Scientist: The binder covers a surface of helices, strands and loops on an N-terminal domain-containing protein from Bacteroidales.

The target's sequence is METTAKKQISERQLSVIREKRNRLKEISAPFKALVKDGEINTINQGLTALYASQGHSDLKTLRQWNEAGKRVKKGEHALLLWGKPKGRKRREQPEDGREVDSLDFFPICFVFSVDQVEDRRA

The starting design, a 65-residue minibinder, is SEERERMEDFINEKGNEFLVKIQYEPKKYDKYKEELKKEFKKRFPKKNAEELFEELFEDMLPKAL

The two are predicted to dock like this:
Amino acid sequence: METTAKKQISERQLSVIREKRNRLKEISAPFKALVKDGEINTINQGLTALYASQGHSDLKTLRQWNEAGKRVKKGEHALLLWGKPKGRKRREQPEDGREVDSLDFFPICFVFSVDQVEDRRA
Amino acid sequence: SEERERMEDFINEKGNEFLVKIQYEPKKYDKYKEELKKEFKKRFPKKNAEELFEELFEDMLPKAL
Repeated sequence: METTAKKQISERQLSVIREKRNRLKEISAPFKALVKDGEINTINQGLTALYASQGHSDLKTLRQWNEAGKRVKKGEHALLLWGKPKGRKRREQPEDGREVDSLDFFPICFVFSVDQVEDRRA
Repeated sequence: SEERERMEDFINEKGNEFLVKIQYEPKKYDKYKEELKKEFKKRFPKKNAEELFEELFEDMLPKAL
């Protein structure tokens, strides 16, 4: 097994993650504006509504689908939400009421709709 | 099999954690994958545990990406 081949695979997958993060930022921009205006509470509320308008409902992670007795079908790809920041690396939000306009260190949360899953085989 | 499902549960649960970790520390991708593999082999001590891990990990990752 070639060490160089393993490194190329990891770099490719990290590159895909960066591309998906950029796309998530792009589709989040109008919802970020709505959050700043106080019209919705979170960017994820907007994203969830968008995905529902596209026919995707009941968004859960791989772990959550497993807990529900389902698995994601082969060939499916995640929809993107913003996840919770890691506690140790999480930036503190200001307590003075200042708007959190930054997504500096929110990770992508990879989720799947009910249409992308199937019952687990017994 | 029932044990295959437990292996999938393990990978999907730990896979969520892995995906978060590499977004914060992308340079540690290989380190975190190796740690997950070690945990898997400890949890499921089979002759072909490493091959099963690679199969299940490679199934999990493209779904997220």

Colleague: Every structure and binding effect here comes from computation, with nothing measured.

Scientist: Is P26S+L61N predicted to hurt binding?

Colleague: Yes, badly. The binder's loop residue Pro26 rests on target Leu14, and its Leu61 on target Gln13. With both made polar, no reliable pose emerges. Lost nonpolar packing may be why, though neither swap is isolated.

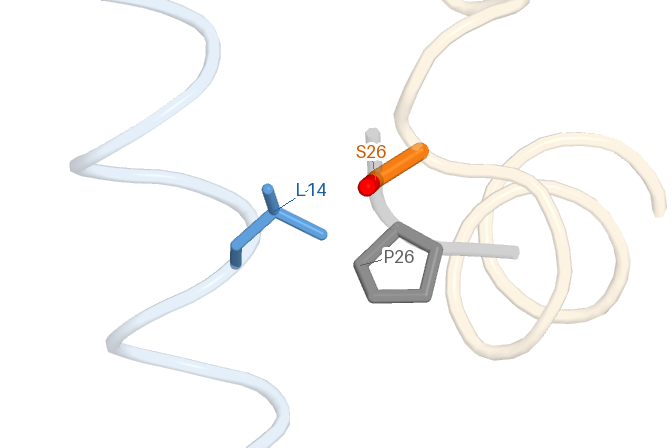
P26S near target Leu14, with the old side chain gray, the new one orange and target residues blue. In every panel, a dashed line is a polar contact in that particular model; the text counts only contacts that most of the models share.

Scientist: With Q23F, would the modelled binder hold on more firmly?

Colleague: No, far less firmly. Gln23, in the binder's first helix, lies against target Pro107 and Ile108 and hydrogen-bonds to the latter's backbone. Phenylalanine cannot make that bond and is bulkier, which may explain why the complex becomes uncertain.

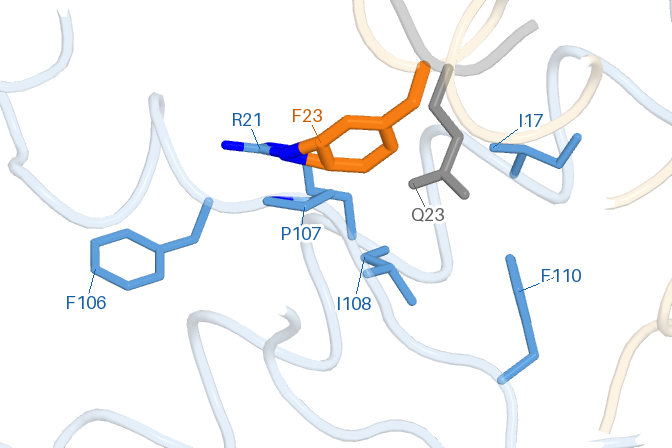
Q23F with target Ile17, Arg21, Pro107 and Ile108.

Scientist: Does E5R+A64M cost any predicted binding?

Colleague: No, it gains, and becomes the running best. Binder Ala64, in the third helix, touches target Phe110; methionine also reaches Leu62 and Phe112, plausibly filling that hydrophobic patch better. Binder Arg5 keeps Glu5's backbone hydrogen bond to target Arg120 and adds one to that residue's backbone, despite their like charges. Either swap could be responsible.

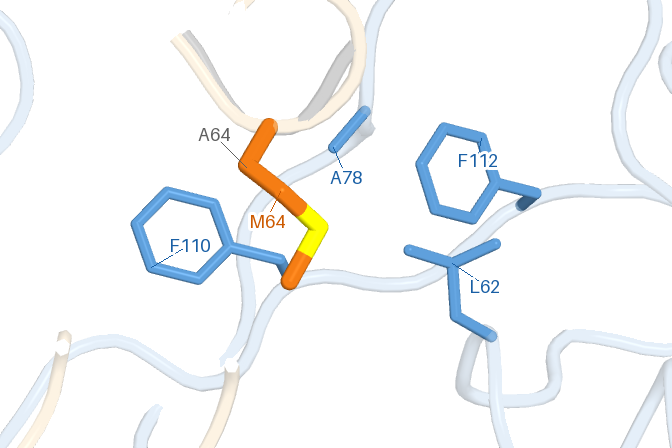
A64M with target Leu62, Ala78, Phe110 and Phe112.

Scientist: Would moving to E13D+D30F improve our predicted hit?

Colleague: No, it's a setback. Binder Asp13 gains a salt bridge to target Arg63, and Phe30 settles against target Lys6 and Ser10, which Asp30 only grazes. Binder Asn12 loses its hydrogen bond to target Asn66, but the contacts don't clearly explain the decline.

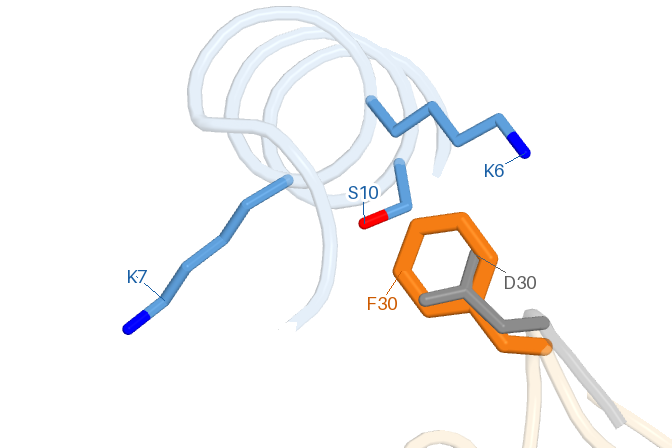
D30F with target Lys6, Lys7 and Ser10.

Scientist: I only have budget for predicted gains. Does Y24F qualify?

Colleague: It doesn't; binding goes down. Binder Tyr24 hydrogen-bonds to the target's loop backbone at Lys86 and Phe105. Phenylalanine still packs there but lacks the hydroxyl, so those bonds probably help in this setting.

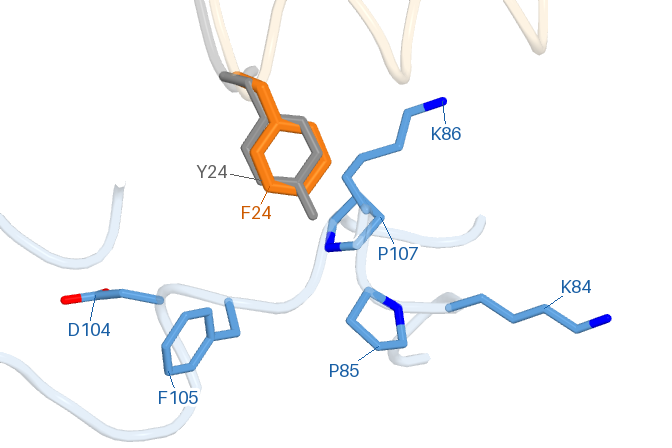
Y24F with target Lys86, Phe105 and Pro107.

Scientist: Would the K63W variant be expected to outcompete the running best?

Colleague: No, it would plausibly lose by far. Binder Lys63 lies along target Val72 and Phe112, hydrogen-bonding to Val72's backbone and pairing backbones with Ala78. Tryptophan yields no dependable pose, perhaps because its broad ring cannot fit where a slender chain does.

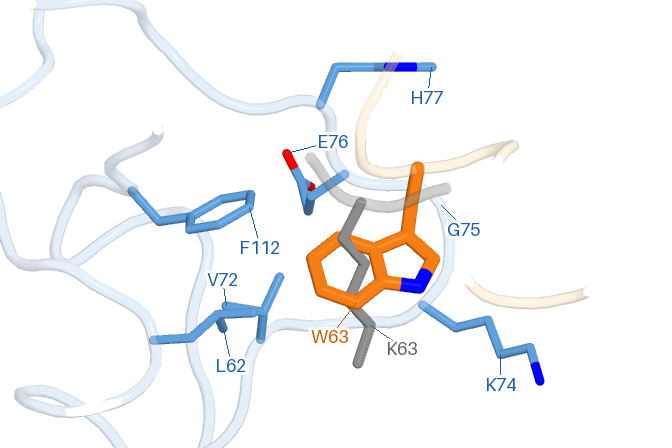
K63W with target Val72, His77 and Phe112.

Scientist: Does N12Q+D30E hurt binding in the predictions?

Colleague: Yes, it hurts. Binder Gln12 still touches target Leu62 but drops Asn12's hydrogen bond to Asn66, possibly through its extra length. Binder Glu30 stays as peripheral as Asp30. Although binder Asp9 picks up target Asn66, the binder's Tyr24 and Lys63 lose hydrogen bonds.

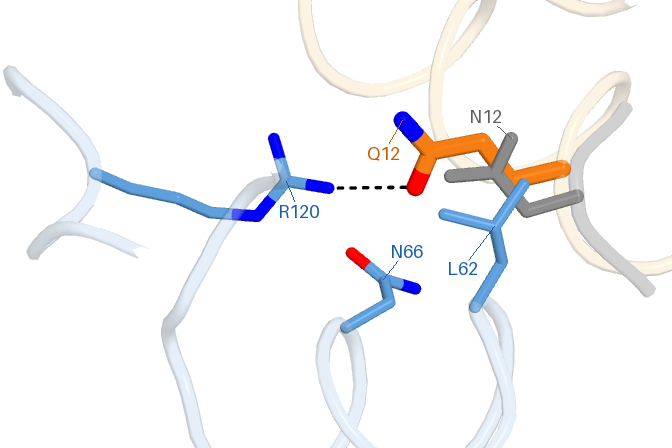
N12Q with target Leu62, Asn66 and Arg120.

Scientist: Would E8L give a firmer predicted hold?

Colleague: No, a much weaker one. Binder Glu8 forms a salt bridge with target Arg120, whereas leucine finds no lasting partner. Hydrogen bonds from the binder's Arg5, Asn12 and Lys63 go too, suggesting this charge pair steadies the wider interface.

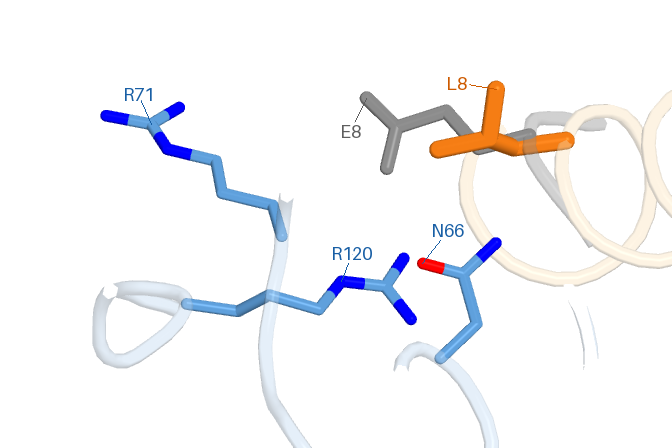
E8L with target Asn66, Arg71 and Arg120.

Scientist: Does D9L cost us anything in the model?

Colleague: Yes, binding is lost. Binder Asp9 also forms a salt bridge with target Arg120; leucine instead leans on target Asn66 and Glu67. That polar neighborhood probably prefers a side chain able to hydrogen-bond to the arginine.

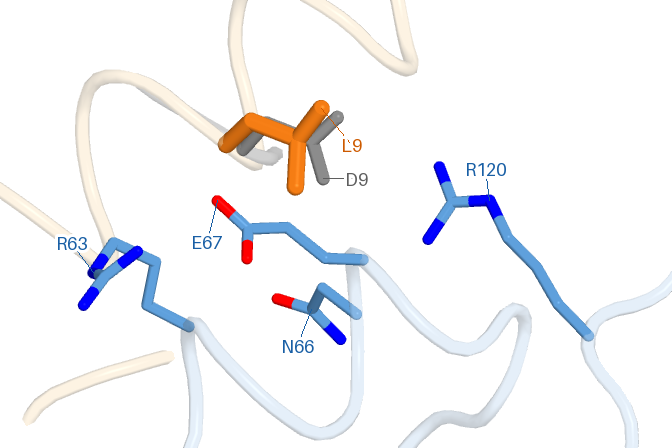
D9L with target Asn66, Glu67 and Arg120.

Scientist: Would E8A+L19Y be a predicted improvement?

Colleague: No, a major setback, with no trustworthy placement. Binder Glu8 again gives up its charge, while Leu19, which sits on target Phe110, becomes larger and more polar. Losing the salt bridge might suffice, so tyrosine's effect stays unknown.

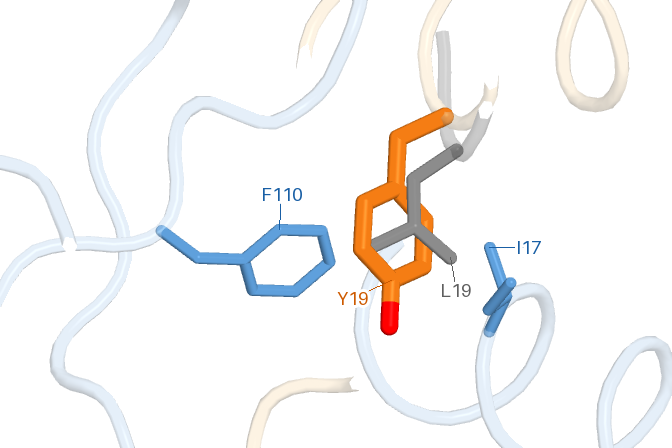
L19Y with target Ile17 and Phe110.

Scientist: Does R5D+D9Q+N12H+L61S earn a place in my budget?

Colleague: It doesn't; predicted binding falls sharply. Binder Asp5 scarcely reaches target Arg120, Gln9 loses Asp9's salt bridge to it, and His12 lacks Asn12's bond to target Asn66. Binder Ser61 only brushes target Gln13, where leucine packs. The blame can't be divided.

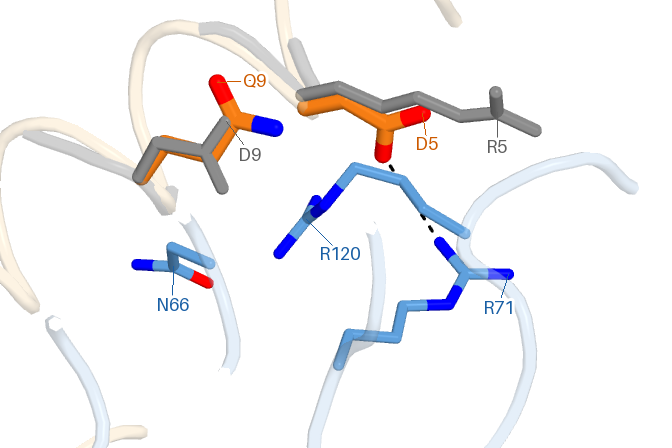
R5D+D9Q with target Asn66, Arg71 and Arg120, the old binder laid onto the new pose.

Scientist: Would L61N+M64Q beat the running best for the target?

Colleague: No, it's predicted to lose heavily, and its pose is unresolved. Binder Leu61 covers target Gln13, and Met64 covers target Leu62, Phe110 and Phe112. Both become amides, which presumably replace that nonpolar packing poorly.

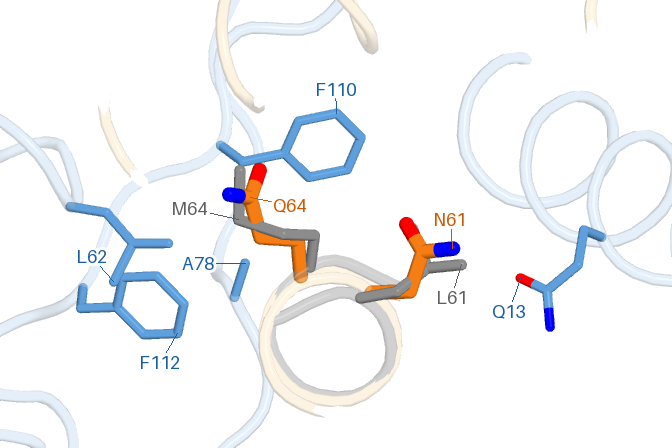
L61N+M64Q with target Gln13, Leu62, Phe110 and Phe112.

Scientist: Is R5W+E13Q expected to hurt?

Colleague: No, binding is essentially unchanged, so the running best stays. Binder Trp5 trades Arg5's hydrogen bonds for packing against target Asn66, Arg71 and Arg120, perhaps an even exchange. Binder Gln13 touches target Arg63 as glutamate does.

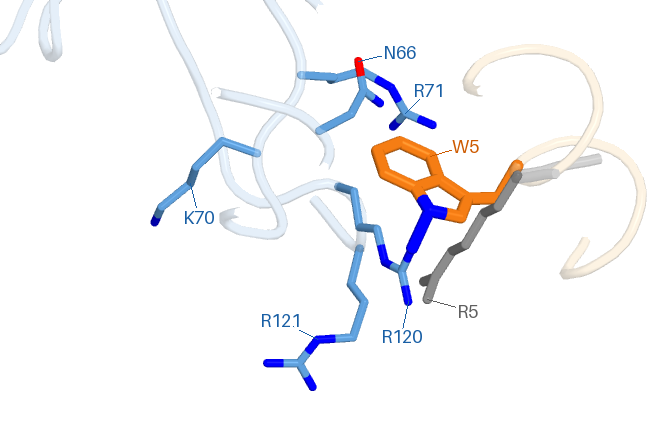
R5W with target Asn66, Arg71 and Arg120.

Scientist: With R5D alone, would the modelled grip be firmer?

Colleague: Yes, firmer, and this becomes the running best. Binder Asp5 replaces a positive charge beside target Arg120 with salt bridges to Arg71, Arg120 and Arg121. Matching charges likely explains the gain. The earlier variant containing Asp5 lacks those bridges, so its neighbors seem to matter.

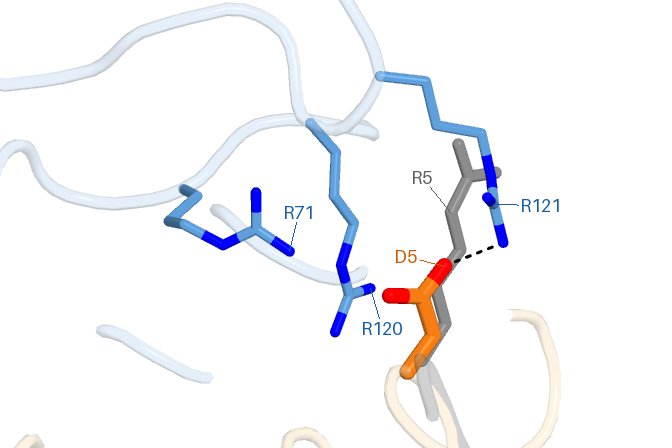
R5D with target Arg71, Arg120 and Arg121.

Scientist: Does K63R cost predicted binding?

Colleague: Yes, it does. Binder Arg63 keeps lysine's packing and its backbone pairing with target Ala78, but loses the hydrogen bond to target Val72. Its broader tip may fit less well, even though binder Glu25 gains a salt bridge to target Lys89.

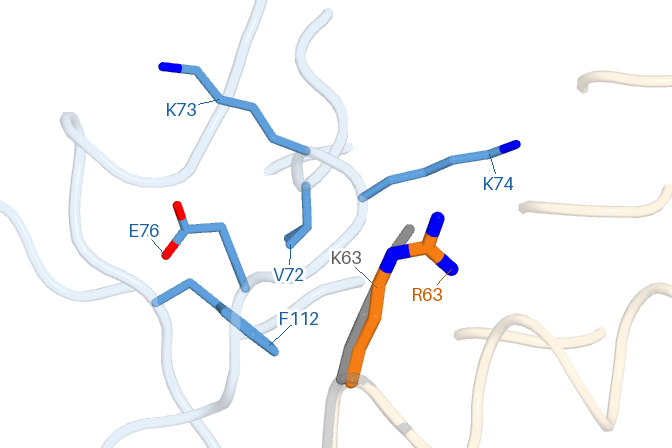
K63R with target Val72, Glu76 and Phe112.

Scientist: Would switching to E13R+Y24N+P62W+M64F improve the prediction?

Colleague: No, it's a severe setback. Binder Arg13 puts a positive charge against target Arg63, and Asn24 gives up tyrosine's packing and hydrogen bonds in the target's loops. Binder Trp62 and Phe64 keep their predecessors' partners, but Glu8 loses its salt bridges. No single culprit is established.

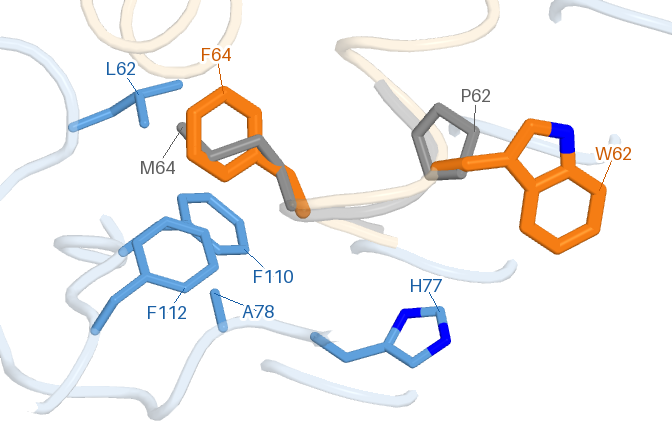
P62W+M64F with target Leu62, His77, Phe110 and Phe112.

Scientist: Does I22W qualify for the budget?

Colleague: It doesn't; computed binding goes down. Binder Ile22 nestles against Leu14 and Ile17 on a target helix. Tryptophan keeps Ile17 but exchanges Leu14 for Gln13, and the binder's Tyr29, Leu61 and Leu65 lose packing. The ring probably crowds them.

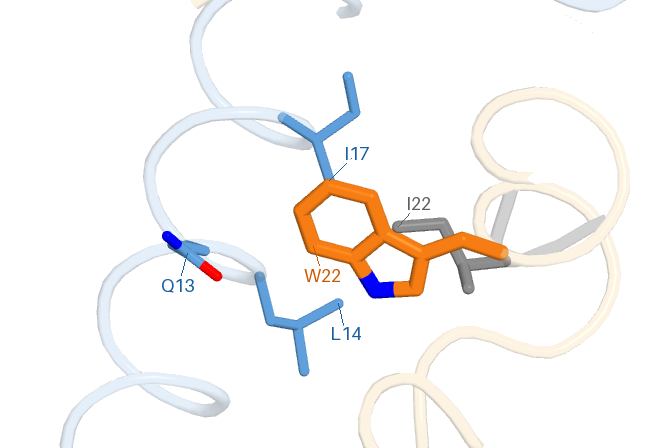
I22W with target Gln13, Leu14 and Ile17.

Scientist: Would D9N+Y24F+M60F+P62S be expected to outcompete the running best?

Colleague: Yes, plausibly, so it's carried forward. Binder Asn9 replaces the salt bridge to target Arg120 with a hydrogen bond and touches Asn66. Binder Phe60 packs against target Leu62, which methionine hardly reaches, and Ser62 keeps proline's backbone bond to target His77. Binder Phe24 loses tyrosine's hydrogen bonds but adds contact with target Phe105 and Phe106. Since Y24F alone fares worse, the other swaps may offset it or change its fit.

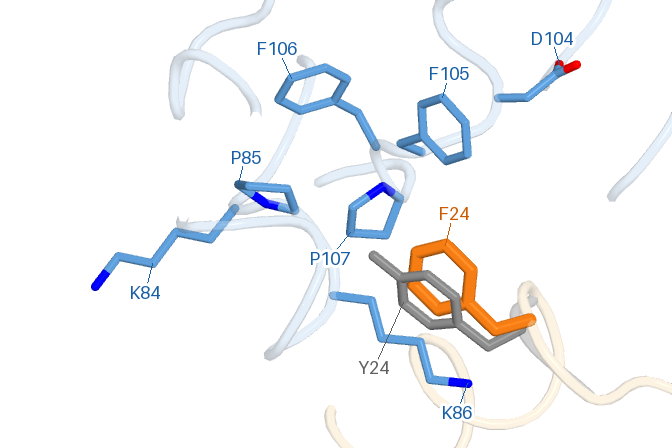
Y24F with target Lys86, Phe105, Phe106 and Pro107.

Scientist: Which design comes out best overall?

Colleague: That one, predicted to bind far better than the start, with a confidently modelled interface. It carries E5D+D9N+Y24F+M60F+P62S+A64M.

Its sequence is SEERDRMENFINEKGNEFLVKIQFEPKKYDKYKEELKKEFKKRFPKKNAEELFEELFEDFLSKML

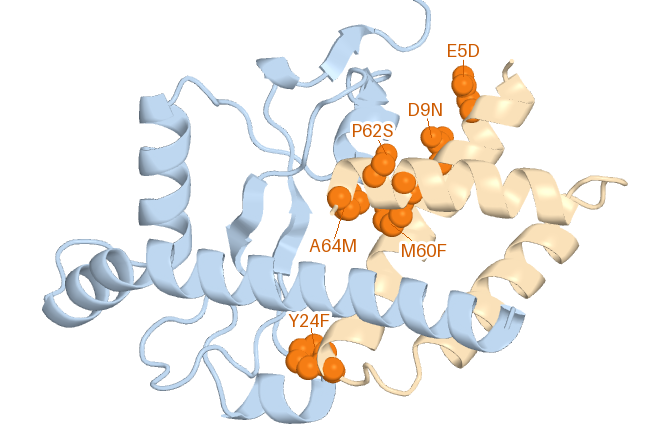
The final complex, with the target pale blue, the binder pale orange and side chains differing from the start as orange spheres.

Scientist: So what does this target want from a binder?

Colleague: The predictions favor acidic binder residues at 5 and 8, facing the arginine cluster around target Arg120, with short hydrogen-bonding side chains at 9 and 12. They favor compact Ile22 against target Leu14 and Ile17, Gln23 for the backbone of target Ile108, and slender Lys63 beside target Val72. With less certainty, they favor an aromatic ring at binder position 24 and nonpolar packing from the binder's Leu19, Pro26, Phe60, Leu61 and Met64, notably over target Leu62, Phe110 and Phe112.

They argue against bulky rings at binder positions 22, 23 and 63, leucine at 8 or 9, and probably polar replacements at 61 and 64.